User: The target is an EsaC protein analog (Listeria type 3) from Bacillota, possibly a single domain: MSKLLPIGSVVQLKNGQVKIMIINRYPLYDNKGEIGYLDYSGCVYPFGMTDNQACFFNNEDIEKVWFEGYIDESEEEMQVTIEDELSQIPYPKYSLADL

The starting antibody Fv is: VH: QVQLPESGPRLVKPSETLSLTCSVSGESITAGPNYWTWIRQHPGKGLEWIGNIINFARTNYSPSLKTRLTISIDTSKNQFYLRLNSATAADTAVYYCARSTLTFYGGSIDHFVMGVWGQGTTVTVSS VL: DIVMTQSPLSLPVTPGEPASISCRSSQSLRRGLGVIFLDWYLQKPGQSPQLLIYLASNRFSGVPDRFSGSGSGTYFTLKISRVEAEDVGVYYCMQTLQLPYTFGQGTKVEIK

The two are predicted to dock like this:
């Protein structure tokens, strides 16, 4: 049972030059018409979201966590909800190699 | 629309500091994750990457110039700068500034491309 | 430093004919996920350099489809399927795998 990082976490990806802030958990990705999901999507810290800066990745792609985002009761409830719904996702899980 | 005019003295005496300014027009220097890059081209030769700076992050310098080189940014003036101390005749070149813009390739591979260049300014180091 | 070696250094061409420029790196430019960190630039006479191809094979915005790039870990090719008069200038390959970023010596393309 792996716990996802909270939104607002700032990470370094193994093959990246920039810091990424996590904004979504289990985002859907349209890979040439084939929908799948990954653990996260994020934007470049500290610039935020722009049209060409969304980045998709999994836990295994993270080299370092610079900052873990804010955690309160609502985040703890969200983690339970995500875990309960994970087995019901009707799409395949993608790795970066699949893209 | 984005333009990157270079400016500074065209003649520099040996041992003095070579100082250049790149003015960014058409967008804010803080608008996105760009590396602001200096490239030079010696007379009759090819291109040489000098270094770059990203706002709120690190500078990167060519190892051959690192001990003499400073690249800095002034966000209030929308400019970035090249300073090269202890100039010699070997520093005579056309100097370009460029904007290296981030793209994500294949979902997560960040890559910076120099899609916008200044017109270049010739600097001669001579007594 | 990664040394980039271009061939030929001078390439006389006739408009309408194909042209091919080679670039070789002193070490592989391939990183994880099979991506190749090589870009191609053109410097037309009296102008600043302009980006043509990034990551070995991707055309930059506004670049005509007569330009194509290919390569493997240490050997890369830029092809022009039908040379036009406006294609004259000096072509540079550049590695962006590791600092310091380095260019090839350039290939001067000119009309015969």
């Amino acid at each position: 049972m792996s716990k996802l990082l909270p939104i607002g976490s700032v990470v370094q990806l193994k093959n990246g030059q920039v810091k990424i802030m996590i904004i979504n958990r289990y985002p859907l990705y349209d890979n040439k018409g084939e929908i799948g999901y990954l653990d996260y999507s994020g934007c470049v810290y500290p610039f935020g979201m722009t049209d060409n800066q969304a980045c998709f990745f999994n836990n295994e792609d993270i080299e370092k966590v610079w900052f873990e985002g804010y955690i309160d009761e609502s985040e703890e409830e969200m983690q339970v909800t995500i875990e309960d719904e994970l087995s019901q996702i009707p799409y395949p899980k993608y790795s970066l190699a699949d893209l | 629309q984005v333009q990157l005019p270079e400016s500074g003295p065209r003649l520099v005496k040996p041992s003095e500091t070579l100082s250049l300014t790149c003015s960014v027009s058409g967008e804010s220097i803080t608008a996105g994750p760009n590396y602001w890059t200096w490239i030079r081209q010696h007379p009759g030769k090819g291109l040489e990457w000098i270094g770059n700076i990203i706002n709120f992050a690190r500078t990167n310098y060519s190892p051959s110039l690192k001990t003499r080189l400073t690249i800095s940014i002034d966000t209030s003036k929308n400019q970035f700068y090249l300073r090269l101390n202890s100039a010699t005749a070997a520093d005579t070149a056309v100097y370009y500034c460029a904007r290296s813009t981030l793209t994500f390739y294949g979902g997560s591979i960040d890559h910076f491309v120099m899609g916008v260049w200044g017109q270049g300014t010739t600097v001669t180091v001579s007594s | 430093d990664i040394v980039m070696t271009q061939s030929p250094l001078s390439l006389p061409v006739t408009p309408g004919e194909p042209a091919s420029i080679s670039c070789r790196s002193s070490q592989s430019l391939r990183r994880g996920l099979g991506v190749i960190f090589l870009d191609w630039y053109l410097q037309k006479p009296g102008q600043s350099p302009q980006l043509l191809i990034y990551l070995a094979s991707n055309r930059f915005s506004g670049v005509p489809d007569r330009f194509s790039g290919s390569g493997s870990g240490t050997y890369f090719t830029l092809k022009i399927s039908r040379v036009e008069a406006e294609d004259v200038g000096v072509y540079y390959c550049m590695q962006t795998l590791q600092l310091p970023y380095t260019f090839g010596q350039g290939t001067k393309v000119e009309i015969k």

Where do they meet?

Expert: Heavy chain (HC) CDR-H3 dominates: F104 rests against target I20, V44 and Q53 to C55, G107 pairs backbones with target F56, and D110 and F112 meet the target loop around Q17. HC P33 and F56 cover the target's V44, P46 and F47, while light chain (LC) L33 touches target L96. Numbering is sequential along each chain. All structures and outcomes here are model predictions, not measurements, and real binding may differ.

User: What does HC R58→M do?

Expert: It scores level with the start, which remains the working design. The CDR-H2 arginine only grazes target Q17; methionine yields no reliable pose to interpret.

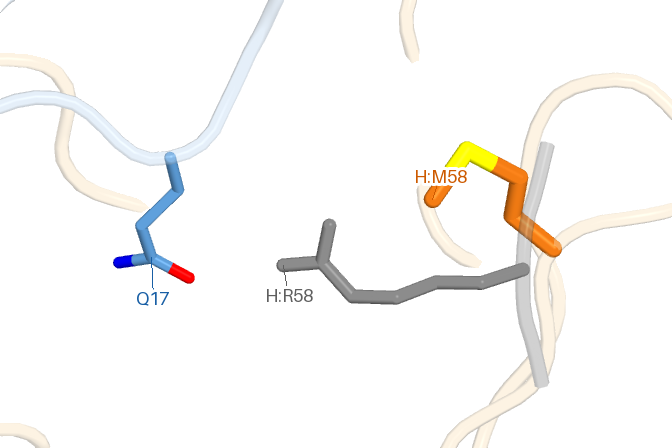
HC R58→M near target Q17, with the old side chain gray, the new orange and target residues blue. Here and below, any dashes link polar atoms that lie close in one sampled model; only those that persist from model to model count as bonds in the text.

User: And HC N55→Y with LC R31→M?

Expert: Predicted affinity decreases, so both are dropped. The originals lightly touch target F47 and N15, respectively. The new pose is uncertain, and either swap could be responsible.

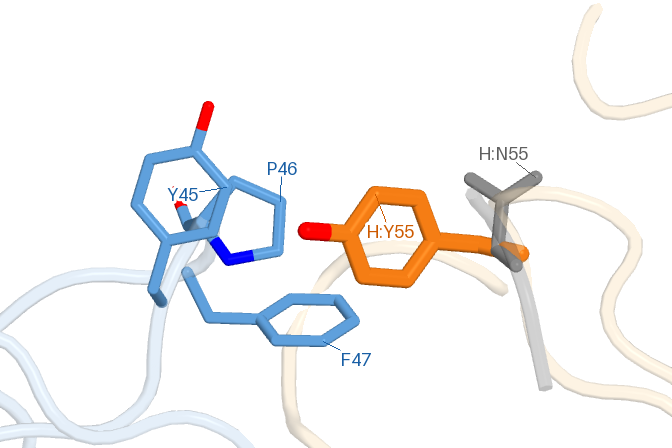
HC N55→Y, overlaid on the earlier pose, near target Y45, P46 and F47.

User: How about HC R58→S and V113→I?

Expert: The design ties and is not kept. Serine gives up the faint touch on target Q17, and position 113 makes no consistent target contact either way.

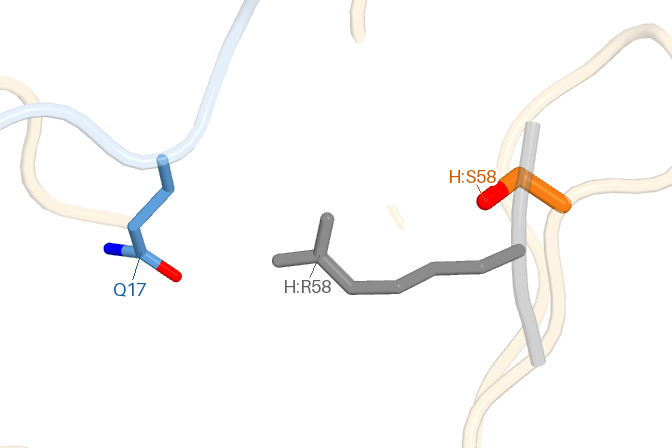
HC R58→S near target Q17.

User: What about HC G32→I with S108→P?

Expert: This scores below the working design, which stands. G32 skims target F47, and S108 sits against L96. The new pose is unreliable, though both swaps could restrict their loops' backbones.

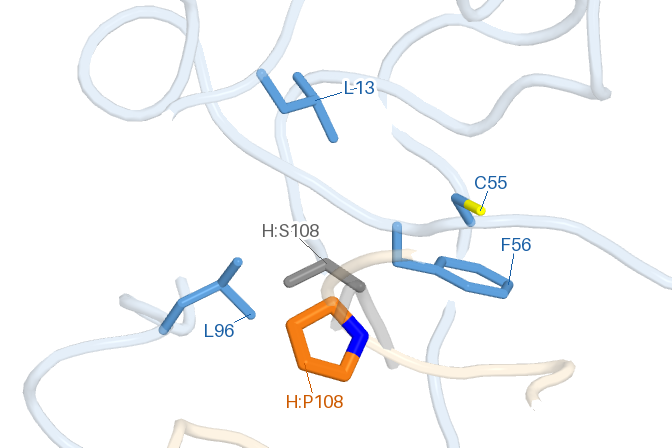
HC S108→P near target L13, C55, F56 and L96.

User: HC N55→L with D110→Q?

Expert: Predicted affinity increases, making this the working design. Leucine still just brushes target F47. Glutamine retains aspartate's hydrogen bonds to the target's Q17 and V18 backbone, with less packing. Elsewhere, HC Y35 and L102 gain hydrogen bonds to target Q17 and Q53, and HC F56 reaches F47, although HC F112 leaves V18. The interface may settle better, but neither swap can take sole credit.

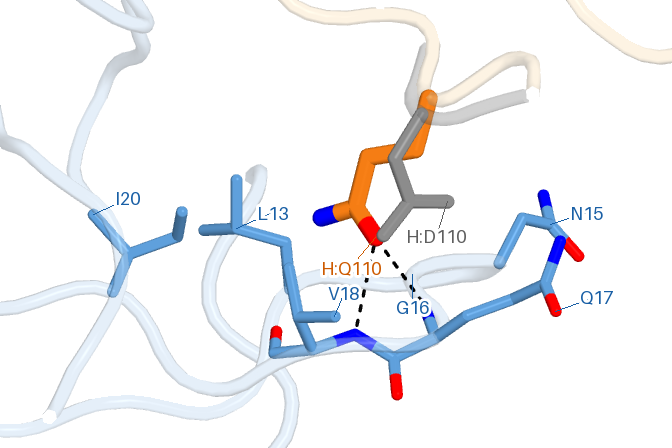
HC D110→Q beside target G16, Q17 and V18.

User: What happens with HC P33→L and G107→L?

Expert: The design scores far below the working one and is discarded. P33 lies against target V44, F47 and T50, and G107 pairs with the target F56 backbone. No dependable pose emerges; leucine may be too bulky at either spot.

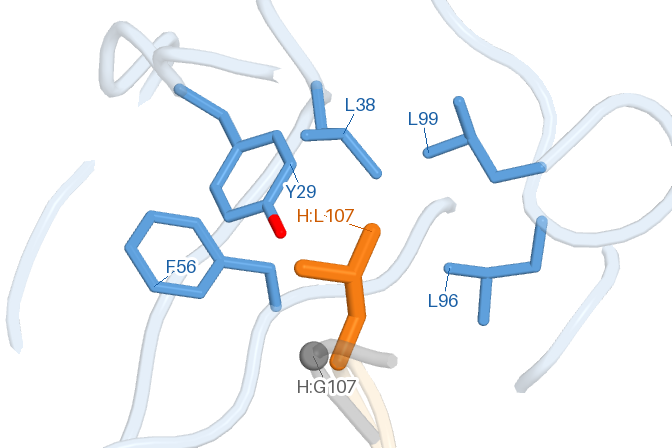
HC G107→L near target Y29, F56 and L96.

User: And HC L102→E alone?

Expert: Predicted affinity decreases sharply, so leucine stays. Its backbone hydrogen-bonds to target Q53. Glutamate's pose is uncertain, but a charge is plausibly costly near the target's hydrophobic V18 and V44.

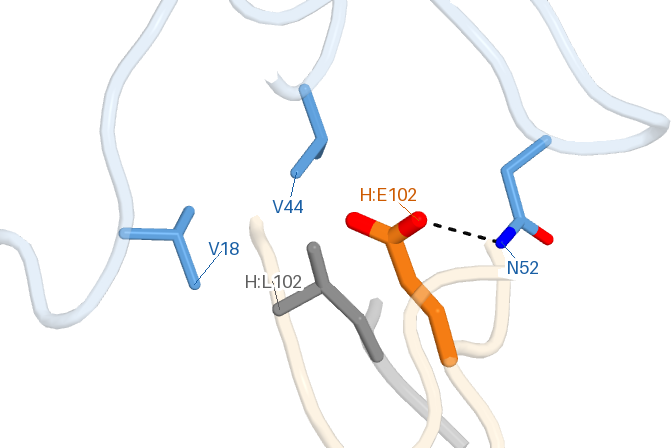
HC L102→E near target V18, V44 and N52.

User: What of HC T30→S with G106→K?

Expert: The pair scores far above the working design and replaces it. Position 30 grazes target F47 as before. G106 hardly reaches target Y29 and L99, whereas lysine packs against L99, as its long hydrocarbon stem allows. HC R58 also gains packing on target Q17 and a hydrogen bond to its backbone. Lysine looks the likelier contributor, but is not tested alone.

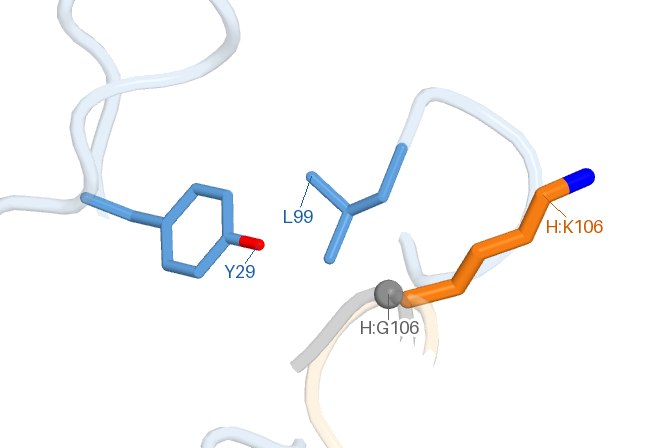
HC G106→K near target Y29 and L99.

User: HC G32→D?

Expert: Predicted affinity holds steady, and glycine remains. Both residues only skim target F47 and T50. HC P33 loses packing on T50 and HC F104 a backbone hydrogen bond to Q53, at no evident cost.

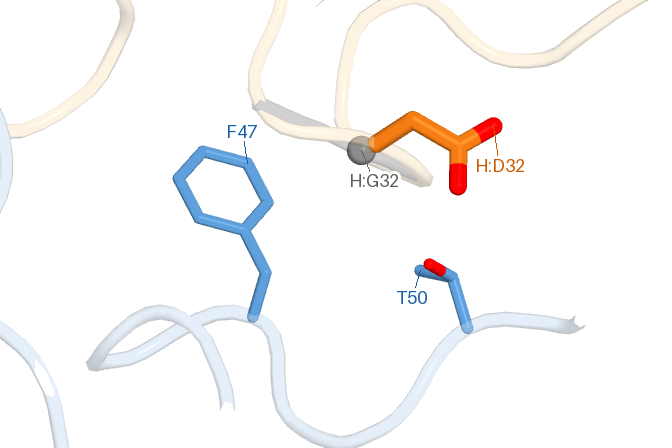
HC G32→D near target F47 and T50.

User: How does HC Q110→E fare?

Expert: It scores about the same, so glutamine stays. Glutamate keeps the hydrogen bond to the target Q17 backbone and adds packing there, but loses the bond to V18. HC R58 and F104 also lose hydrogen bonds. Since an acid is tolerated, charge removal alone probably does not explain the earlier gain involving D110→Q.

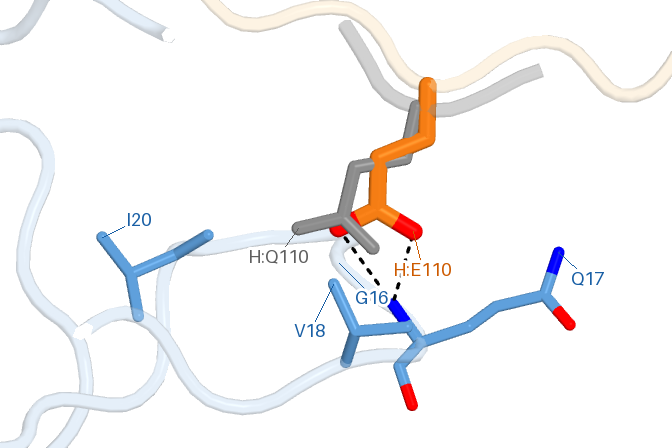
HC Q110→E beside target G16, Q17 and V18.

User: And HC A57→E with S108→A?

Expert: Predicted affinity increases, and both join the working design. Position 57 goes from no consistent contact to brushing target K19, a complementary charge, though no salt bridge appears. Serine by now only skirts target L13, C55 to F57 and L96; alanine packs against L96. Shedding a hydroxyl may suit this nonpolar patch, but either swap could be behind the gain.

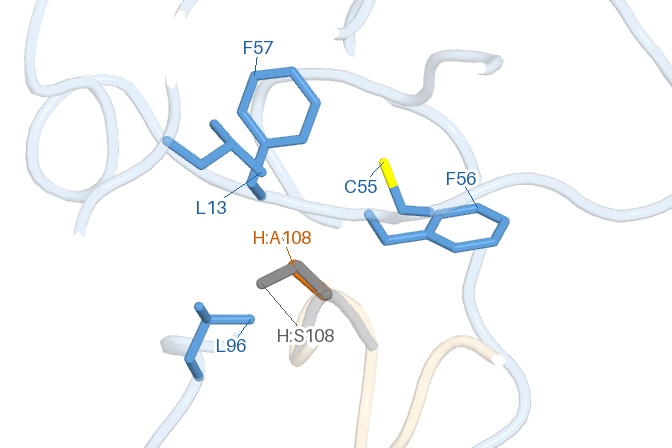
HC S108→A near target L13, F56, F57 and L96.

User: What about HC Y35→R and F104→Y?

Expert: They score below the working design and are set aside. Arginine preserves the hydrogen bond to target Q17. Tyrosine at 104 keeps target Q53 to C55 but loses I20 and V44, perhaps because its hydroxyl suits them poorly. LC R31 also loses packing on target N15, and the swaps' effects cannot be separated.

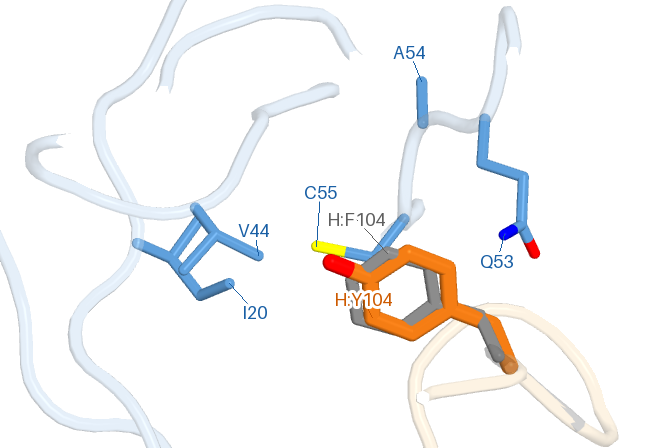
HC F104→Y near target I20, V44, Q53, A54 and C55.

User: HC F56→G with T103→I?

Expert: Predicted affinity is essentially unchanged, and the pair is not adopted. Glycine forfeits the ring's packing on target P46 and F47, while position 103 grazes Q53 either way. The ring may be dispensable, or the swaps may cancel.

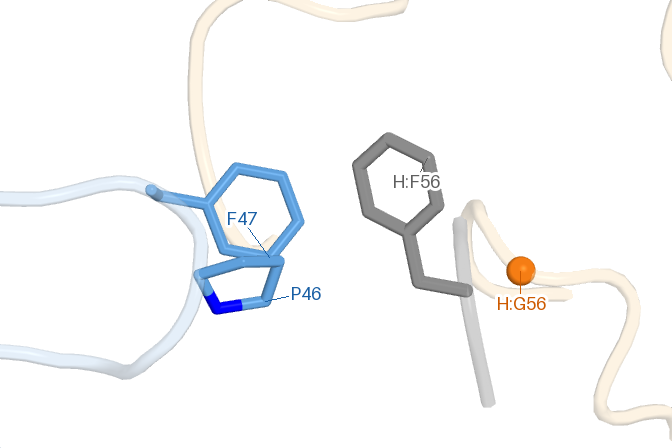
HC F56→G near target P46 and F47.

User: What do HC L102→K and LC L33→T do?

Expert: This design scores far below the working one, so neither is kept. Lysine packs on target V44 and forms a salt bridge with D51, but the backbone bond to Q53 disappears. Threonine holds target A97 and loses L96. Either could hurt, though the glutamate result also suggests that position 102 dislikes charge.

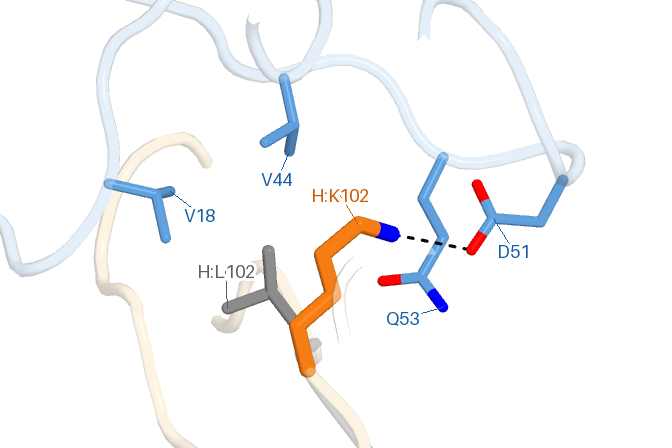
HC L102→K near target V18, V44, D51 and Q53.

User: And HC Y35→W with LC Y101→L?

Expert: A large decrease in predicted affinity rules the pair out. Tryptophan lacks tyrosine's hydroxyl and loses the hydrogen bond to target Q17. LC position 101 loses its light touch on the same residue, and LC R31 its packing on N15. Weaker support for this target loop is a plausible cause.

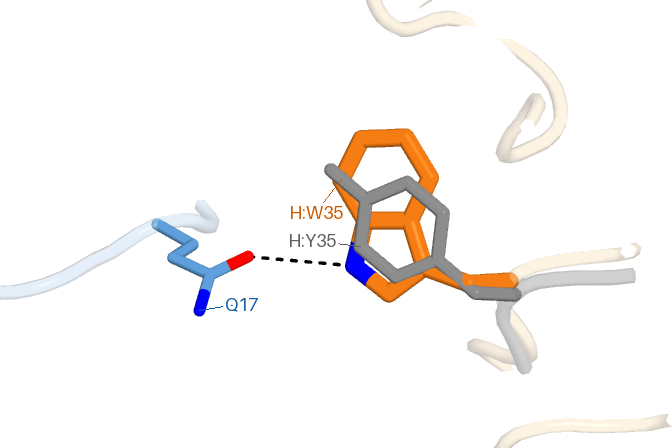
HC Y35→W near target Q17.

User: What about HC T103→I by itself?

Expert: It scores above the working design and is kept. Both residues merely graze target Q53, so contacts do not explain the gain. The result suggests that HC F56→G offset this benefit earlier.

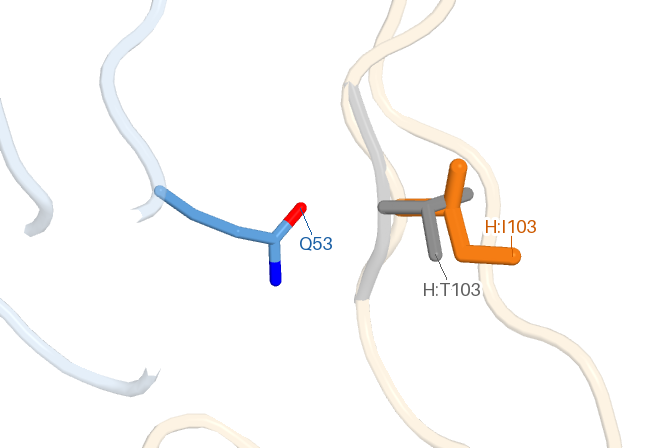
HC T103→I near target Q53.

User: Which design is best overall?

Expert: That one, which scores far above the start and has a confidently predicted interface. It carries HC T30→S, N55→L, A57→E, T103→I, G106→K, S108→A and D110→Q, with LC unchanged: VH: QVQLPESGPRLVKPSETLSLTCSVSGESISAGPNYWTWIRQHPGKGLEWIGNIILFERTNYSPSLKTRLTISIDTSKNQFYLRLNSATAADTAVYYCARSTLIFYKGAIQHFVMGVWGQGTTVTVSS VL: DIVMTQSPLSLPVTPGEPASISCRSSQSLRRGLGVIFLDWYLQKPGQSPQLLIYLASNRFSGVPDRFSGSGSGTYFTLKISRVEAEDVGVYYCMQTLQLPYTFGQGTKVEIK

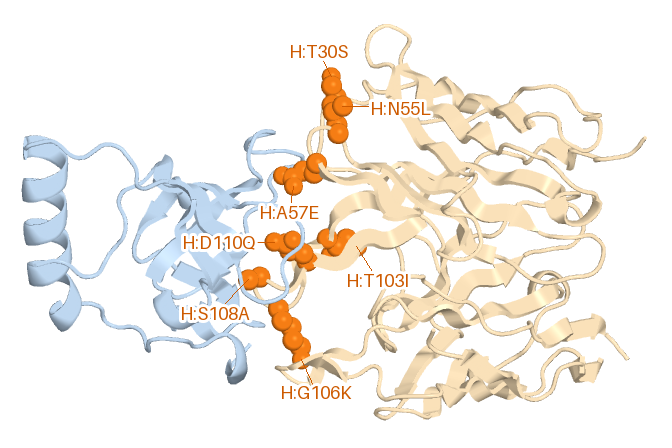
The final complex, with the target pale blue, the binder pale orange and changed side chains as orange spheres.

User: What does this target want from a binder?

Expert: The predictions favor a largely nonpolar CDR-H3 core: HC L102, I103 and F104, with the ring against target I20 and V44, then G107 for backbone pairing and a small A108 against L96. Long HC K106 and hydrophobic LC L33 cover target L99 and L96, while HC P33 and F56 cover V44, P46 and F47. The target's Q17 loop suits hydrogen-bonding side chains, such as HC Y35, R58 and Q110.

The predictions argue against charge at HC 102, most directly glutamate. On evidence from paired swaps only, they also disfavor leucine at HC 33 or 107, proline at 108, tyrosine at 55 or 104, replacing HC Y35 or F56, and threonine at LC 33.